A binder for this site on the HopJ type III effector protein has to satisfy several kinds of chemistry at once. Phenylalanine rings, which suit nonpolar partners, share a largely helical surface with glutamates, an arginine and exposed backbone groups, which are costly to bury unless something replaces their hydrogen bonds to water.

The target sequence is: MQALKDGKADFEDTMAVISENYSFTPCSFRNGSGDLMVSNAVGQNEGSLKIFSFAHLNRLDKELTLQCFGRFYQDVLDTPDAKNHKNIRSFMISGWDGIKFSSRALQLK

The starting binder, a nanobody (VHH), is: QVQLQESGGGLVQPGGSLRLSCAASGDVFRIQAMGWYRQSPGKQRELVATIKRSGSTYHVYSVKGRFTISRENAKNAWYLQMNSLKPEDTGVYYCHALLDLDRSSWGQGTQVTVSS

Predicted complex (target, then binder):
Amino acid sequence: MQALKDGKADFEDTMAVISENYSFTPCSFRNGSGDLMVSNAVGQNEGSLKIFSFAHLNRLDKELTLQCFGRFYQDVLDTPDAKNHKNIRSFMISGWDGIKFSSRALQLK
Amino acid sequence: QVQLQESGGGLVQPGGSLRLSCAASGDVFRIQAMGWYRQSPGKQRELVATIKRSGSTYHVYSVKGRFTISRENAKNAWYLQMNSLKPEDTGVYYCHALLDLDRSSWGQGTQVTVSS
Repeated sequence: MQALKDGKADFEDTMAVISENYSFTPCSFRNGSGDLMVSNAVGQNEGSLKIFSFAHLNRLDKELTLQCFGRFYQDVLDTPDAKNHKNIRSFMISGWDGIKFSSRALQLK
Repeated sequence: QVQLQESGGGLVQPGGSLRLSCAASGDVFRIQAMGWYRQSPGKQRELVATIKRSGSTYHVYSVKGRFTISRENAKNAWYLQMNSLKPEDTGVYYCHALLDLDRSSWGQGTQVTVSS
């Protein structure tokens, strides 16, 4: 957590924390609204699901949540016209208001 | 399109050692990080160790000091050296390649059994 606030954590660091401390049960989730909405079926985009679930459980704000993506967030910032990483791009616009989980994906061990 | 094949598992006595290997083929340049996971009967896969493209490693507390993840760039191979093995280390060990934020590849697994 402190490494995220200092900007020293990358994606793999976040994923290691999640993997070591939580058990994971896939679920679907929605991100954004309208034309920007991303529908994530069970089994799809599990990296994003884990990040959003972790950030939700730990009450991280929008910016800290984006920082959990590490270099992939920076890639999005560097390529505003690209079409990859749609979950990051949608979350940048809609934030937590656009997130809806079908069930709880992470359980603390 | 990354394929992973684990090898090196087997039956070993407590206190013994094994070295697991993971060979990668296909679009190996897309691999951004590698990890070893294990699955005990009736449990979910659990992280054991990771290695970043930079070479930085992480080992979970239960294996720190006993297990070492490493990479051999010339062979596109990754290893897990397991020393001082305990019965609780028994399980199927999988290598895992992170390809992108939401994309990864898994091997088929290799059985490790630690029993007297």

All structures and binding outcomes described here come from computation, not measurement. Residues are numbered sequentially along each chain, without an antibody numbering scheme.

In the starting model, the nanobody uses all three of its binding loops, CDR1, CDR2 and CDR3. Its framework also takes part: Q44 hydrogen-bonds to the backbone of target F24, L47 rests on target A16 and S19, and V60 and Y61 meet target E20. Each step is compared with the baseline, the best design so far, which at first is this starting nanobody.

Step 1 combines K52A and Y58G in CDR2 with L98D and D102P in CDR3, and computed binding goes down. In the baseline, K52 forms a salt bridge with target D13, Y58 hydrogen-bonds to target E20, L98 lies against target F11 and E12, and D102 hydrogen-bonds to target G47 and S48. The variant cannot be placed reliably on the target. It gives up these side chains and could bring a negative charge near target E12, but no single substitution can be blamed.

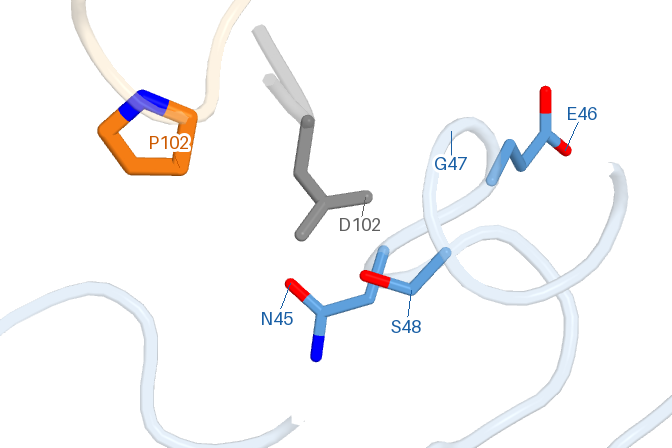
D102P beside target N45, E46, G47 and S48, with the old side chain in gray, the new one in orange and target residues in blue. These views use one predicted model apiece and draw its polar contacts as dashes; some don't hold up in repeat predictions, and the text doesn't count them.

Step 2 tries Q32N alone in CDR1, which lowers computed binding. The glutamine hydrogen-bonds to target R71 and touches the ring of target F72. Asparagine offers the same amide on a chain one carbon shorter. That may alter the fit, though the model yields no dependable structure to show how.

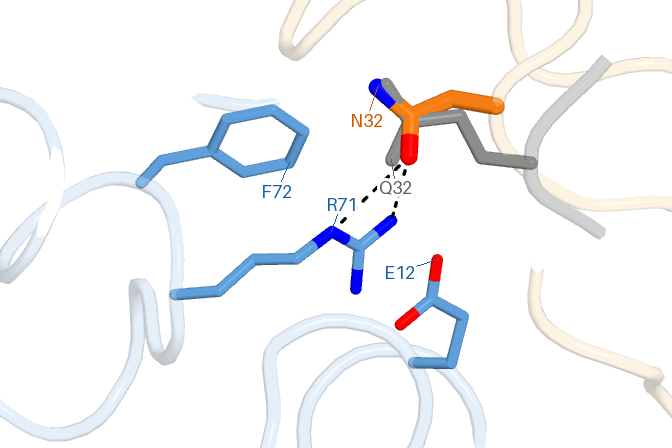
Q32N with target E12, R71 and F72.

With L101W in CDR3, step 3 sends computed binding down. The leucine nestles among target F11, F69, F72, H85 and I88, a mostly hydrophobic cluster. Tryptophan is also hydrophobic but much larger. Its position is uncertain, and a reasonable inference is that the space cannot take its rigid double ring.

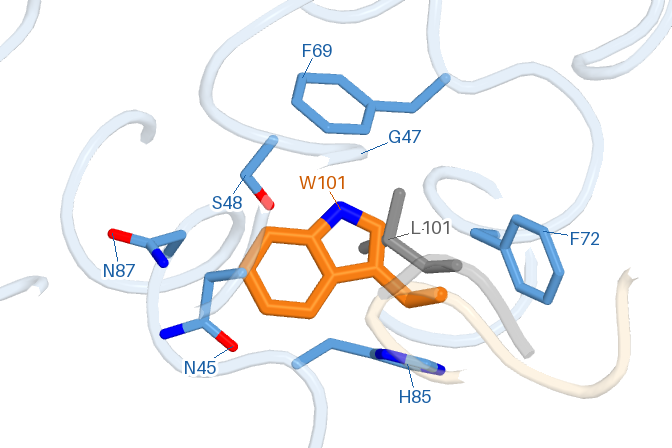
L101W near target F69, F72, H85 and N87.

Step 4 introduces K52R, Y58R, D100F and L101R. Computed binding falls sharply, and no trustworthy complex emerges. Arginine at binder position 101 would put a charge among the target's phenylalanines, while Y58R removes the ring that lies on target A16 and E20. Binder D100 only grazes target F72 and H85, and K52R preserves the charge facing target D13, but their separate effects are unknown.

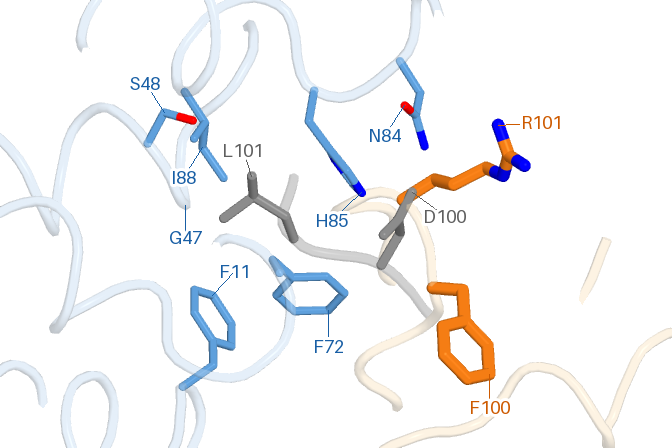
L101R and D100F with target F11, F72, H85 and I88.

Step 5 makes the CDR1 substitution A33S, and computed binding goes up by a wide margin. Alanine simply sits against target E12. Serine keeps that contact and adds a hydrogen bond to the same residue. The likely benefit is that a small hydroxyl gives the glutamate a polar partner while demanding almost no extra room. The design with S33 becomes the baseline.

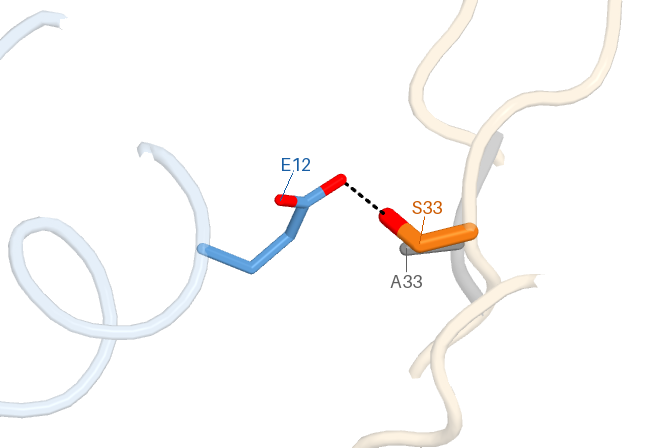
A33S next to target E12.

In step 6, S33A, Y58H, L98F and D102S together bring computed binding down steeply. The modelled nanobody moves to a different position on the target. The hydrogen bonds from binder S33, Y58 and D102 to target E12, E20, G47 and S48 disappear. Now H58 meets target Q74 and F98 lies on target L77, P80 and M92, while A33 and S102 hardly reach the surface. Fresh hydrophobic contacts, as this shows, need not mean a better design.

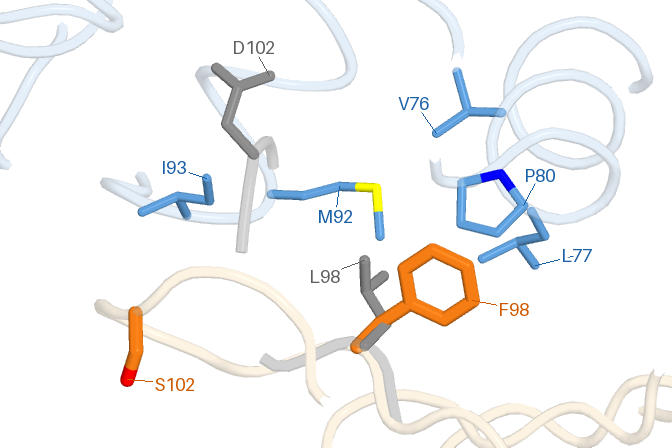
L98F and D102S with target L77, P80, M92 and I93.

Q32R, S33Y, Y58W and L101S make up step 7, where computed binding drops far below the baseline. With no reliable placement, the explanation has to come from the old contacts. R32 would face the like charge of target R71, Y33 could crowd target E12, and S101 would leave the hydrophobic cluster poorly filled. W58 also lacks the tyrosine hydroxyl suited to target E20.

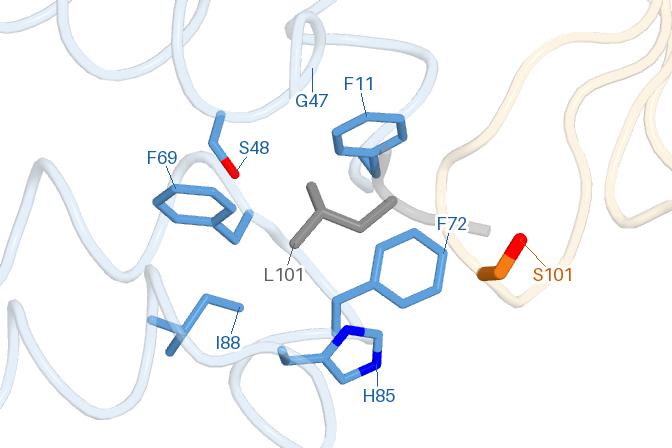
L101S amid target F11, F69, F72, H85 and I88.

Step 8 applies Q32N to the baseline carrying S33, and computed binding goes down. Like glutamine, the asparagine hydrogen-bonds to target R71 and touches target F72, so it has enough reach. The differences lie elsewhere. Binder Y61 loses its backbone hydrogen bond to target E20, L98 shifts from target E12 toward F72, L47 trades packing on target S19 for a backbone hydrogen bond, and K52 gains a salt bridge with target D10. This mixture does not clearly explain the decline.

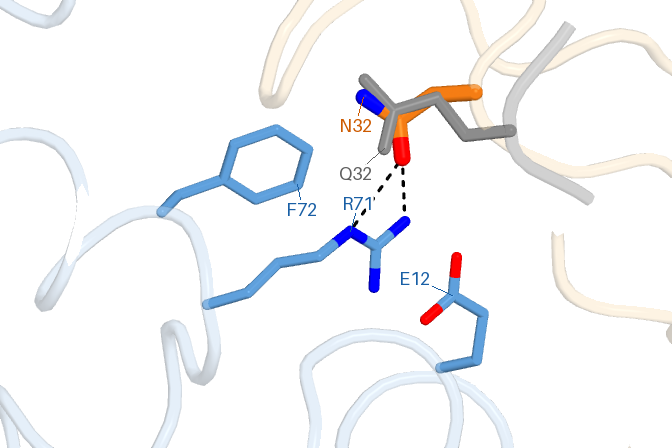
Q32N alongside target R71, F72 and E12.

Step 9 brings in S33D, K52L, L101V and D102E, with a large fall in computed binding. The bound arrangement is unresolved, but charge is a plausible cause: D33 would sit beside the negative target E12 just as L52 gives up the salt bridge to target D13. In CDR3, valine has less reach into the hydrophobic cluster, and glutamate may overshoot target G47 and S48.

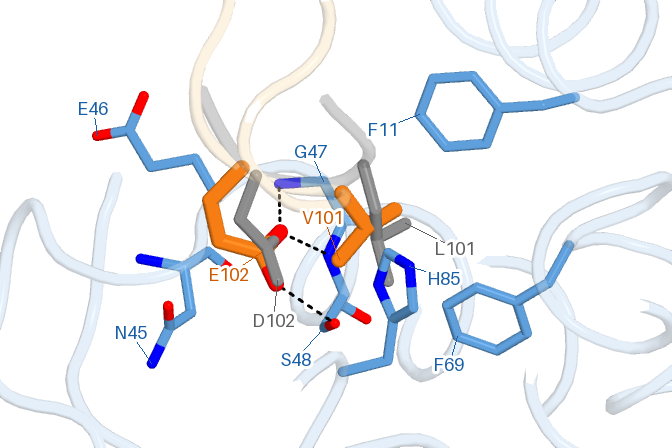
D102E and L101V with target F11, N45, G47, S48 and F69.

Step 10 combines Q32N, S54D, D100T and L101P, and computed binding rises strongly. P101 keeps the leucine's contacts with target F11, F69 and F72, lets go of H85 and I88, and gains a backbone-to-backbone hydrogen bond with target G47. Since proline has no backbone NH, it takes part through its carbonyl, and its ring may help hold CDR3 in a suitable shape. T100 now rests against target H85, which the aspartate only brushed. N32 retains the contacts with target R71 and F72, and position 54 in CDR2 makes no lasting contact before or after.

Elsewhere, binder K52 switches its salt bridge from target D13 to D10 and comes close to the like charge of target R71. The CDR3 pair is a tempting explanation for the gain, especially as Q32N alone lowers computed binding, but neither member is tested by itself. All four substitutions join S33 in the new baseline.

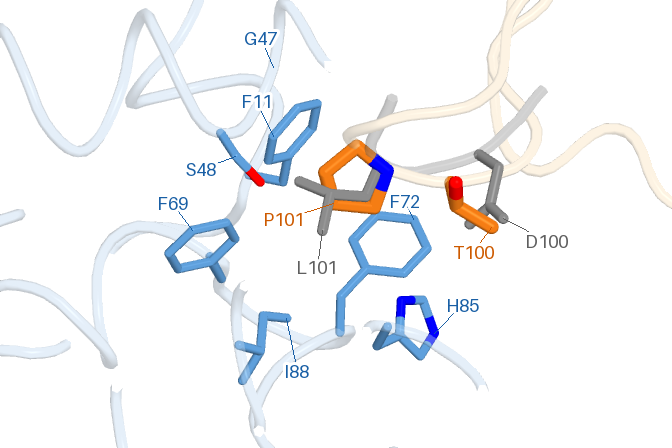
L101P and D100T with target F11, G47, F69, F72 and H85.

P101N follows in step 11, and computed binding goes down a long way. The proline's nonpolar ring lies against target F11, F69 and F72, whereas the asparagine variant has no well-defined position. A polar amide probably suits those aromatic rings poorly, and the loop also loses proline's backbone constraint.

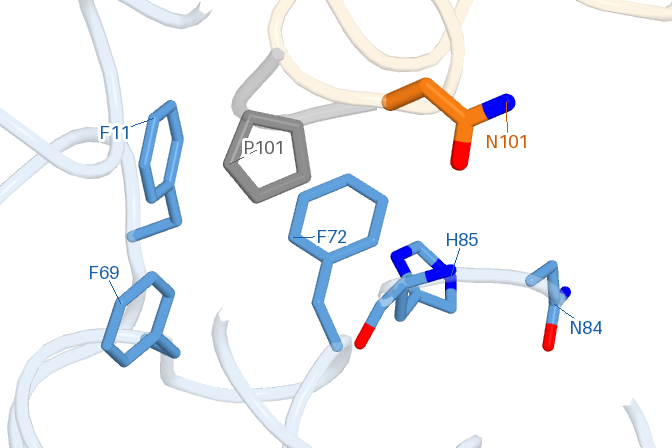
P101N near target F11, F69, F72 and H85.

Step 12 tests S33R, and computed binding plunges. Arginine might seem a natural partner for target E12, to which the serine hydrogen-bonds, yet no convincing complex is predicted. The likeliest reading is that this position needs a small donor, and that an opposite charge cannot make up for excess length.

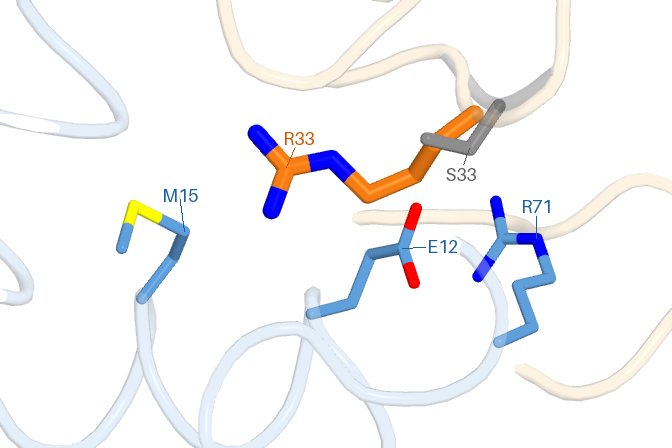
S33R with target E12, M15 and R71.

In step 13, the CDR3 substitution L98F takes computed binding down. Leucine touches target F11 and F72, while phenylalanine keeps F11 but exchanges F72 for M15. Binder D102 picks up a hydrogen bond to the backbone of target G47, and binder N32 loses its bond to target R71. The larger ring appears to fit only at some cost to the neighbouring contacts.

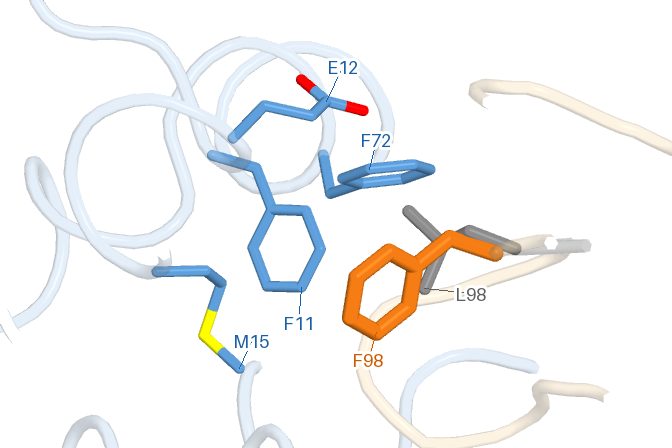
L98F among target F11, E12, M15 and F72.

Step 14 alters CDR3 with L98F, L99I, P101V and D102M. Computed binding is much lower, and the new contacts cannot be assigned. In the baseline, D102 rests on target N45 and hydrogen-bonds to target S48 and N87, a polar role that methionine cannot fill. The variant also loses the proline ring and carries L98F, which is unfavorable alone. Binder L99 only skims target F72, so its part is unclear.

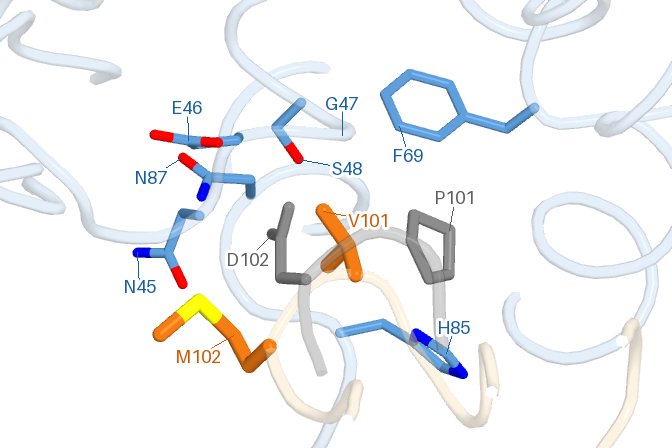
P101V and D102M with target N45, G47, S48, F69 and N87.

For step 15, the substitutions are N32L, Y58F, P101N and D102E, and computed binding drops heavily. No stable picture of the complex is available, but L32 and F58 lack the groups that hydrogen-bond to target R71 and E20, and E102 lengthens the acid facing target S48. Because P101N causes a large fall by itself, this step says little about the other three.

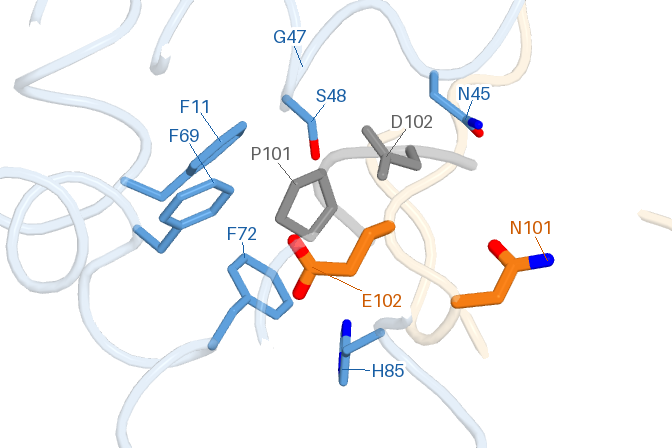
D102E and P101N beside target F11, G47, S48, F69 and F72.

Step 16 makes only D102N, and computed binding goes down sharply. Aspartate hydrogen-bonds to the backbone and side chain of target S48 and to target N87. Asparagine is nearly the same size, but it is neutral and replaces an accepting oxygen with a donating NH2. Although the variant's contacts are unknown, so close a comparison suggests that the carboxylate itself matters.

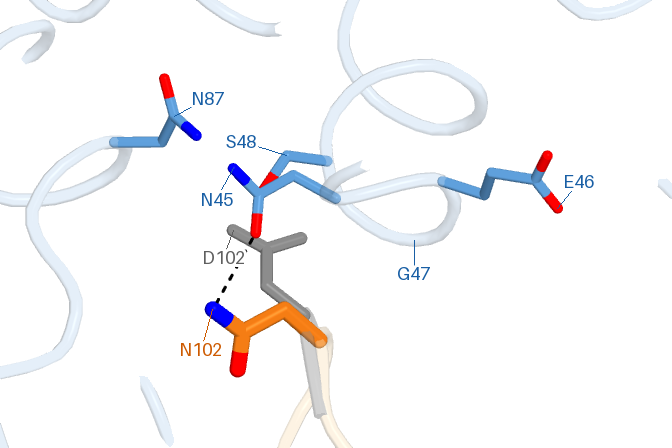
D102N with target N45, G47, S48 and N87.

With D102R in step 17, computed binding falls far below the baseline. A long, positive hydrogen-bond donor replaces the compact acceptor beside target S48 and N87, and the model cannot settle on a placement. Target E46 is nearby, but any attraction to it apparently fails to compensate.

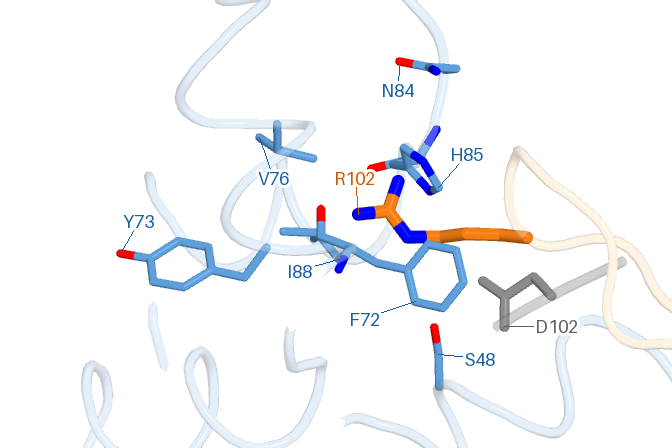
D102R with target S48, F72, Y73, H85 and I88.

The best design overall is the one from step 10, which carries Q32N, A33S, S54D, D100T and L101P. Its computed binding is far above that of the starting nanobody, and its interface is predicted with confidence.

Its sequence is: QVQLQESGGGLVQPGGSLRLSCAASGDVFRINSMGWYRQSPGKQRELVATIKRDGSTYHVYSVKGRFTISRENAKNAWYLQMNSLKPEDTGVYYCHALLTPDRSSWGQGTQVTVSS

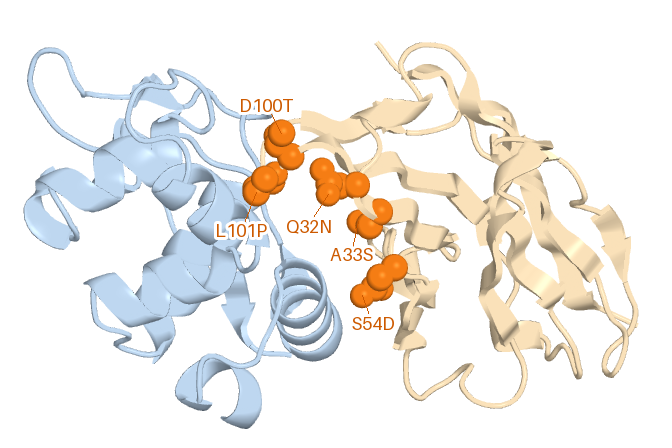
The whole final complex, with the target in pale blue, the binder in pale orange and the side chains that differ from the start as orange spheres.

For this target, the predictions favor a CDR3 that sets compact nonpolar side chains beside a short acid. Proline at binder position 101 covers target F11, F69 and F72, leucine at 98 is preferred to phenylalanine, and aspartate at 102 hydrogen-bonds to target S48 and N87. Threonine at 100 adds contact with target H85, though its own contribution, like that of D54, is not isolated. In CDR1, the predictions favor a small hydroxyl at 33 for target E12, and the best model keeps an amide at 32 facing target R71.

Around this core, binder K52 pairs with target D10 and Y58 hydrogen-bonds to target E20, although neither is varied alone. The framework adds contacts from Q44, L47 and V60, plus a salt bridge from binder E46 to target K109. The predictions argue most directly against tryptophan or asparagine at 101, arginine at 33, and neutralizing or reversing the charge at 102. At these positions they favor small side chains closely matched to their partners over added bulk.